The starting design was a nanobody bound, in the model, to a type II toxin-antitoxin mRNA interferase toxin of the RelE/StbE family from Bdellovibrionales. Structures and binding outcomes alike were computed, and none was measured.

Target: MTQIRNTKKCKKRFKKDIERGLFSREDLIVLKLWAKEMEEFGPKYIEDSYEWRDHALERQWQGYRASCFSTSGRIIYKIIDEKTVEICEVERITPDHDYKK

Starting nanobody, numbered sequentially rather than by an antibody scheme: QVQLVESGGGLVQAGGSLTLSCVASGRTFGLLAMGWFRQAPGKEREFVAAIMIILDTTNYADSVKGRFTISRDDAKNTVYLQMNSLKPEETAVYYCAASDNLDRPSNPEKYGYWGQGTQVTVSS

Backbone model:
């Protein structure tokens, strides 16, 4: 089982993007599914699932991974091993494929 | 299509604590937010707290910050409101609400589903 944790910056930006209308209702439902699968089955399951097109990031995002929740939408996270618990720390949820912040 | 049932209300002394529960049933897979509102006799319904189902982002009315905590258990389709350090002016009927939208969680008009309410009475 994996525990999801969100950075303060991620939460703040996600709320802002919601207020701006940048996520469709379908995007939000797919994000719910992603979170449920990550918590229940863990990061290896997400990595192996063709539907998520999950991949490691490079350069300034070294050590992070991205899953695709829509054509352009990405959830960017890293896995932290804290003793007996795996932590999925979500750093960013972007409605477009823009890593430059 | 979604039904909400509150429980946990009752009589408590000022300074005391209560935990409210709200169980959602029916077609719940489309819900994106749940929240609590309260209404005292002769007053307008006021926002208390809300939680986004995605990332568990919370919002609180200024009057309850630090004393009330909203949380959820996804497996049980249940949202909780832990109320600590209760004050007599917090005597009200507390309503659970749910929305299939994340827009303006403090606005009661954005919630399409409502429970019947549970009475909380805080004695001085």
């Amino acid at each position: 089982m994996t525990q999801i944790r969100n950075t303060k910056k991620c939460k703040k930006r996600f709320k802002k993007d919601i207020e701006r209308g940048l996520f469709s209702r379908e995007d939000l439902i797919v994000l719910k599914l992603w979170a449920k699968e990550m918590e229940e089955f863990g990061p290896k399951y997400i990595e192996d699932s063709y539907e998520w097109r999950d991949h490691a990031l490079e350069r300034q995002w070294q050590g992070y991974r991205a899953s695709c929740f829509s054509t352009s939408g990405r959830i960017i996270y890293k896995i932290i091993d804290e003793k007996t618990v795996e932590i999925c720390e979500v750093e960013r949820i972007t409605p477009d494929h823009d890593y430059k912040k | 299509q979604v039904q909400l049932v509150e429980s946990g209300g009752g009589l408590v002394q000022a300074g005391g604590s209560l935990t409210l529960s709200c169980v959602a049933s029916g077609r719940t897979f489309g819900l994106l937010a749940m929240g609590w509102f309260r209404q005292a006799p002769g007053k307008e319904r006021e926002f208390v707290a809300a939680i986004m189902i995605i990332l568990d982002t919370t919002n609180y009315a200024d009057s309850v910050k630090g004393r009330f905590t909203i949380s959820r258990d996804d497996a049980k389709n249940t949202v909780y409101l832990q109320m600590n350090s209760l004050k007599p002016e917090e005597t009200a009927v507390y309503y659970c609400a749910a929305s299939d939208n994340l827009d303006r969680p403090s606005n009661p008009e954005k919630y399409g589903y409502w429970g019947q309410g549970t009475q909380v009475t805080v004695s001085s």

The nanobody sat mainly on helices. Its CDR1 made backbone hydrogen bonds to the target's Arg25 and Lys32, CDR2 lay against target Phe14 and its neighbours, and CDR3 reached target Ile18 and Leu28. Each mutant was made from, and compared with, the best design so far, called the parent sequence.

## Mutant 1

L55K changed a CDR2 leucine that rested on the target's Asn6, Phe14 and Ile93. The mutant came out behind in the prediction and was dropped. It had no reliable pose, perhaps because a charge was costly in this largely nonpolar spot.

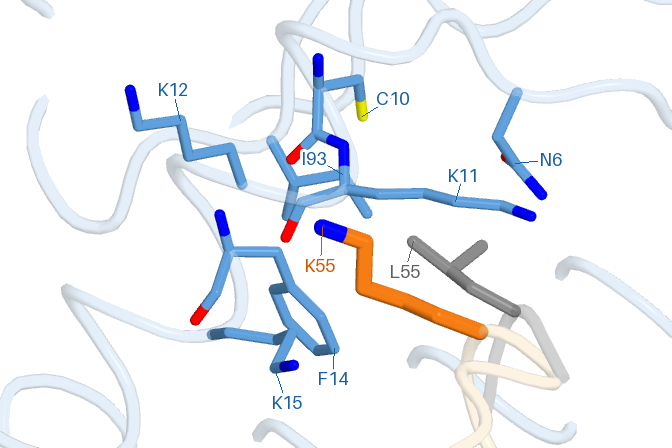
L55K laid onto the parent's pose near target Asn6, Phe14 and Ile93, with the old side chain gray, the new one orange and target residues blue. Only one of the repeated predictions is pictured each time, with dashes for its possible hydrogen bonds; the text follows the consensus of the predictions, so the two can differ.

## Mutant 2

In L31I/I53R/L102V, binder Leu31 had bonded to target Lys32 through its backbone, Ile53 had leaned on that lysine, and Leu102 had touched target Ile18 and Leu28. Predicted binding was weaker, so the parent sequence stayed. The complex could not be modelled with confidence. Arginine beside lysine might have been repulsive, but no mutation was isolated.

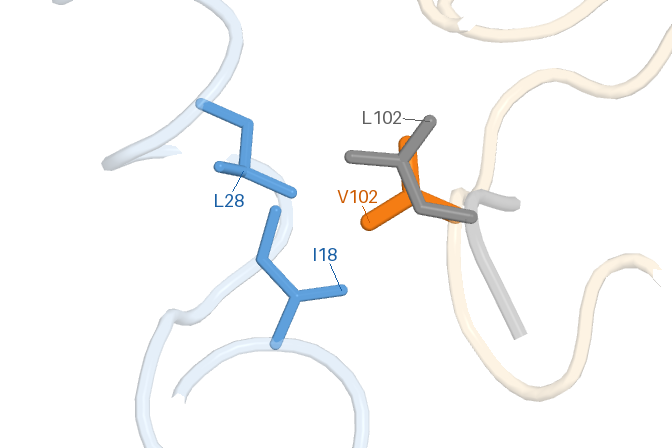
L102V beside target Ile18 and Leu28.

## Mutant 3

M52Q/T57E replaced a methionine that grazed target Lys15 and a threonine that lay against it. The prediction was essentially unchanged, and neither mutation was kept. Gln52 found no lasting contact, and Glu57 only brushed target Lys11, without a salt bridge. Gains and losses elsewhere may have cancelled.

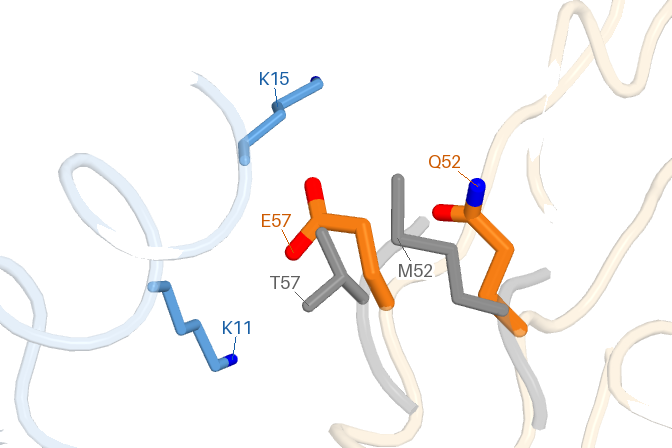
T57E and M52Q near target Lys11 and Lys15.

## Mutant 4

L31R altered the CDR1 leucine whose backbone bonded to target Lys32. This was a predicted loss and was discarded. No dependable pose emerged. A long, positive side chain may have disturbed the loop or been unwelcome near the lysine.

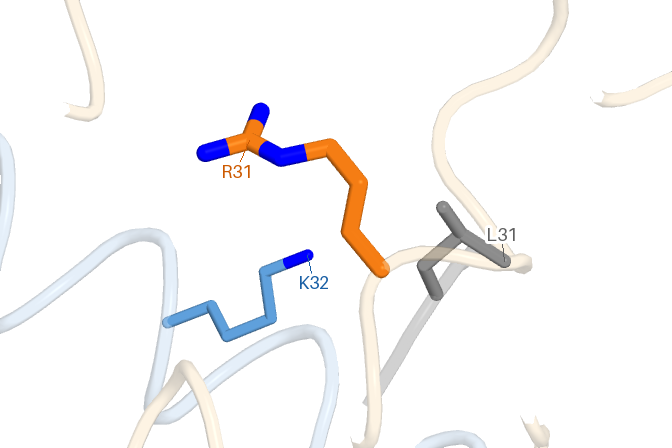
L31R laid onto the parent's pose near target Lys32.

## Mutant 5

I53T exchanged the isoleucine leaning on target Lys32 for threonine. The mutant was predicted to bind more tightly and became the parent sequence. Thr53 hydrogen-bonded to the lysine, and binder Phe29 now packed against it too. The hydroxyl probably helped by giving the lysine's charged tip a polar partner.

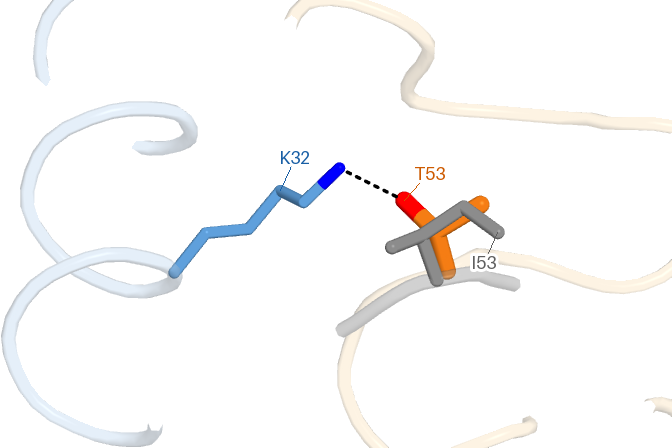
I53T beside target Lys32.

## Mutant 6

F29Y/L32V changed binder Phe29, which held target Lys32 by packing and a backbone bond, and binder Leu32, which touched target Leu28. It came out far behind in the prediction and was abandoned. The pose was uncertain. Either the added hydroxyl or the shorter side chain could have upset the fit of CDR1.

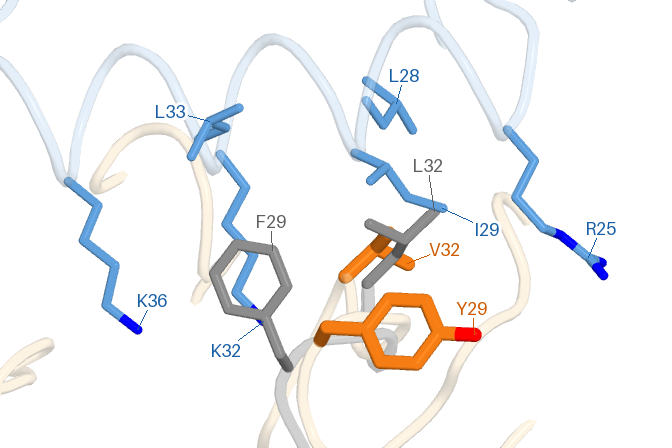
F29Y and L32V near target Arg25, Leu28, Ile29 and Lys32.

## Mutant 7

F29L put leucine in place of that same ring beside target Lys32. Weaker binding was predicted, and phenylalanine stayed. Leu29 kept both kinds of contact, and framework Asp74 gained a salt bridge to target Lys36, but Thr53 lost its hydrogen bond. The ring may have helped position Lys32 for that bond.

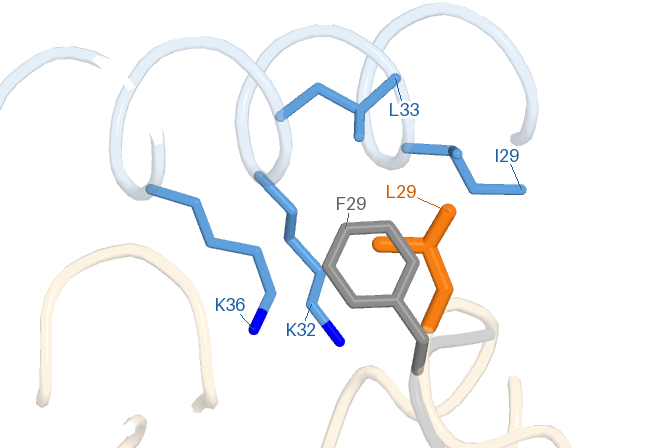
F29L near target Ile29, Lys32, Leu33 and Lys36.

## Mutant 8

In T53I/I54L/L102V, Thr53 had bonded to target Lys32, Ile54 had touched target Phe14, Leu28 and Lys32, and Leu102 had touched target Ile18 and Leu28. The mutant came out level in the prediction and was not adopted. Ile53 only skimmed the lysine, Leu54 traded target Leu28 for Leu31, and Val102 kept its partners. New packing, including binder Met52 on target Phe14, may have offset the missing bond.

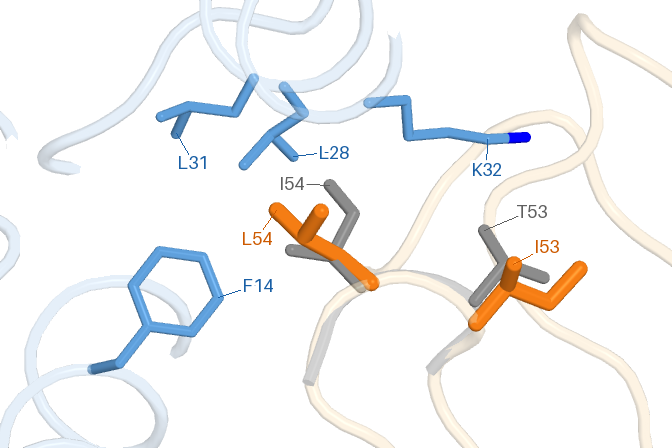
I54L and T53I near target Phe14, Leu28, Leu31 and Lys32.

## Mutant 9

L55F enlarged the leucine resting on target Asn6, Phe14 and Ile93. The result was a predicted gain, and it was carried forward. Phe55 kept those partners and also reached target Ile4, although binder Thr58 lost a backbone bond to target Lys15. The ring likely filled this hydrophobic pocket more fully.

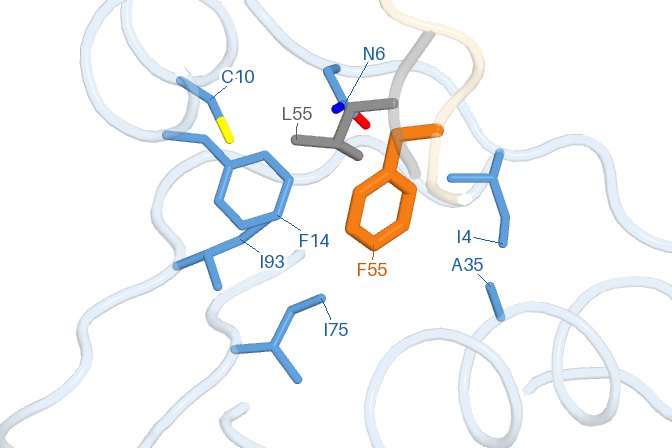
L55F among target Ile4, Asn6, Phe14 and Ile93.

## Mutant 10

G30F/T53A replaced Gly30, whose backbone bonded to target Arg25, and Thr53, which bonded to target Lys32. The predicted loss was large, and the parent sequence stood. No convincing pose remained. Alanine lacked the hydroxyl, and a ring in place of glycine could have crowded the loop, but their effects were not separated.

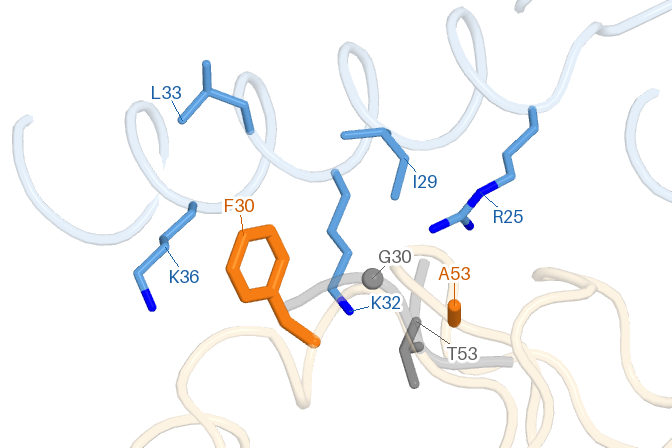
G30F and T53A laid onto the parent's pose near target Arg25, Ile29 and Lys32.

## Mutant 11

L31V/T57I changed binder Leu31, with its backbone bond to target Lys32, and Thr57, by then only just in reach of target Lys15. The pair came out ahead in the prediction and joined the parent sequence. Val31 kept the bond, Ile57 packed against target Lys11, Phe14 and Lys15, and Thr58 regained its backbone bond. Lysine stems offer nonpolar surface, which plausibly suited isoleucine, though valine may also have contributed.

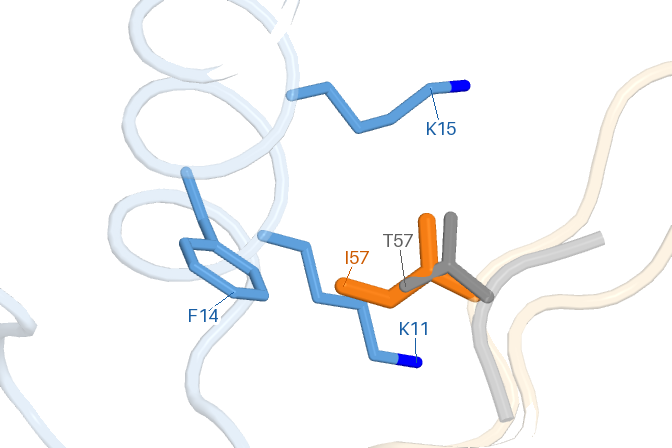
T57I beside target Lys11, Phe14 and Lys15.

## Mutant 12

In M52V/D100T/L102V, Met52 had touched target Ile18, Asp100 had made a backbone bond to target Arg25, and Leu102 had covered target Ile18 and Leu28. Tighter binding was predicted, and all three were retained. Val52 drew back from Ile18, while Thr100 and Val102 preserved the old contacts. Binder Leu32 gained packing on target Arg25, and Ile54 shifted from target Leu28 to Phe14. The smaller side chains may have let the loops settle, but no single mutation could be credited.

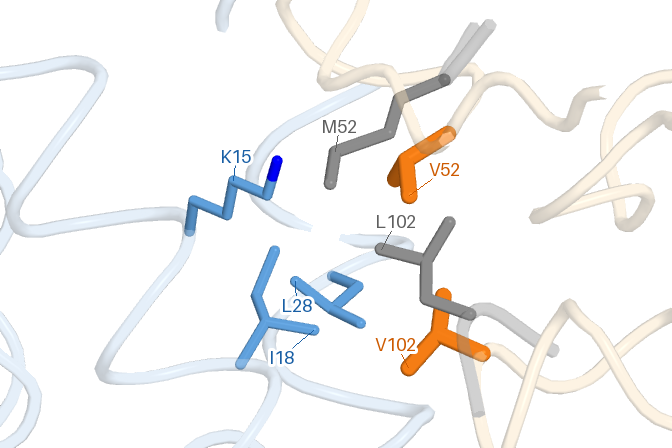
L102V and M52V near target Lys15, Ile18 and Leu28.

## Mutant 13

F55L restored leucine where the ring now touched target Ile4, Asn6, Phe14, Ala35, Ile75 and Ile93. The mutant fell behind in the prediction, so Phe55 remained. Leucine picked up target Lys11 but lost Ile4, Ala35 and Ile75, and CDR1 lost contacts with target Arg25. This again suggested that the pocket suited the larger side chain.

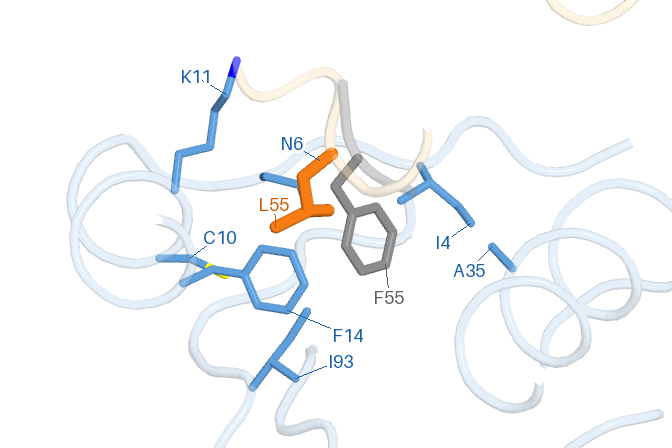
F55L among target Ile4, Asn6, Lys11, Phe14 and Ile93.

## Mutant 14

V31Y replaced the valine whose backbone bonded to target Lys32. It was predicted to bind more weakly and was set aside. Tyr31 kept the bond and added no contact, while binder Leu32 left target Arg25 and Ile54 regained target Leu28. These shifts did not clearly explain the loss.

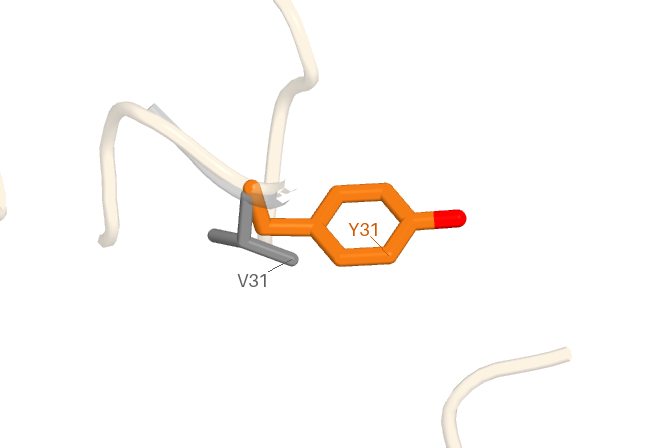
V31Y, with no target residue close enough to be drawn.

## Mutant 15

L32E placed an acid where binder Leu32 lay on target Arg25, Leu28 and Ile29. Predicted binding was much weaker, and leucine was kept. Glu32 made only glancing contacts, binder Phe29 lost packing on target Lys32 and Leu33, and Gly30 lost its bond to Arg25. Despite the positive residues nearby, this patch apparently needed a hydrophobic side chain.

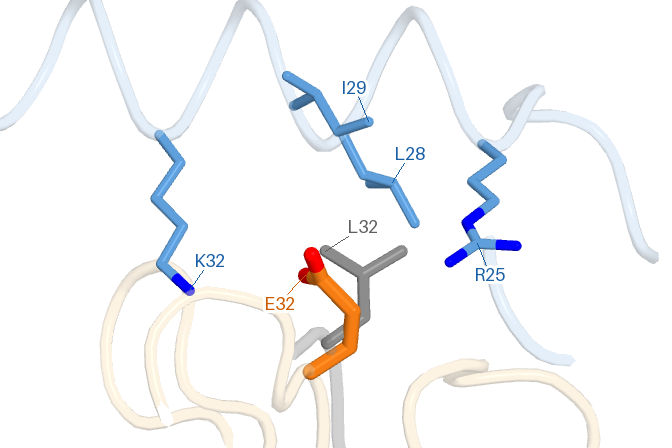
L32E near target Arg25, Leu28, Ile29 and Lys32.

## Mutant 16

In T28E/F29I/G30Q, Thr28 had grazed target Lys32, Phe29 had spread over target Ile29, Lys32, Leu33 and Lys36, and Gly30 had bonded to target Arg25. This was a predicted loss and was not taken up. Glu28 remained peripheral and Gln30 bonded to Arg25, but binder Ile29 kept only its backbone bond to Lys32, and binder Leu32 left target Ile29. Losing the ring was a plausible cause, though not an isolated one.

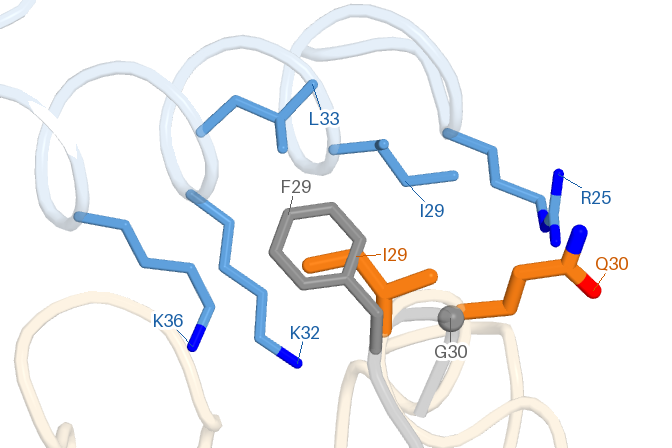
F29I and G30Q near target Arg25, Ile29, Lys32, Leu33 and Lys36.

## The final design

The best design was mutant 12, carrying L31V/M52V/I53T/L55F/T57I/D100T/L102V. It came out far ahead of the start in the prediction, with a confidently modelled interface.

Final sequence: QVQLVESGGGLVQAGGSLTLSCVASGRTFGVLAMGWFRQAPGKEREFVAAIVTIFDITNYADSVKGRFTISRDDAKNTVYLQMNSLKPEETAVYYCAASTNVDRPSNPEKYGYWGQGTQVTVSS

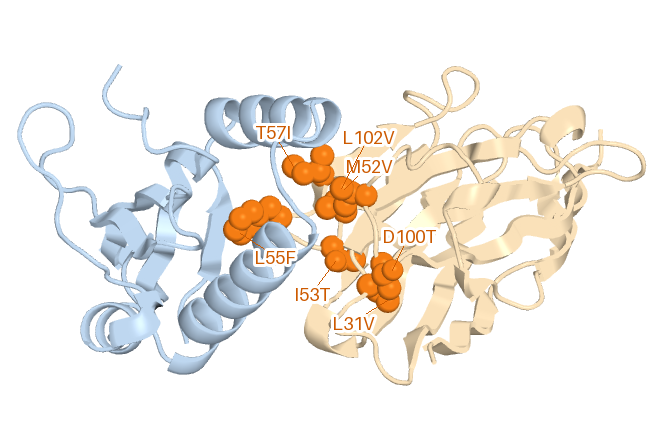
The final complex, with the target pale blue, the binder pale orange and side chains that differ from the start as orange spheres.

## What the target wanted

In CDR2, the predictions favored phenylalanine at 55, filling the pocket between target Phe14 and the strands, and threonine at 53, bonding to target Lys32. Nonpolar residues at 54 and 57 flanked Phe14.

In CDR1, they favored phenylalanine at 29 and leucine at 32, lying on the helix around target Leu28 and Ile29. Glycine at 30 and a compact residue at 31 accompanied backbone bonds to target Arg25 and Lys32, though neither preference was fully isolated. Farther out, Thr100 bonded to target Arg25 through its backbone, Val102 covered target Ile18 and Leu28, and framework Asp74 paired with target Lys36.

The predictions argued against charge at binder positions 32 and 55, arginine or tyrosine at 31, and shrinking the rings at 29 and 55. Although this surface was rich in lysine, no mutant with an added acid came out ahead. The favored pattern was close nonpolar packing with well-placed hydrogen bonds.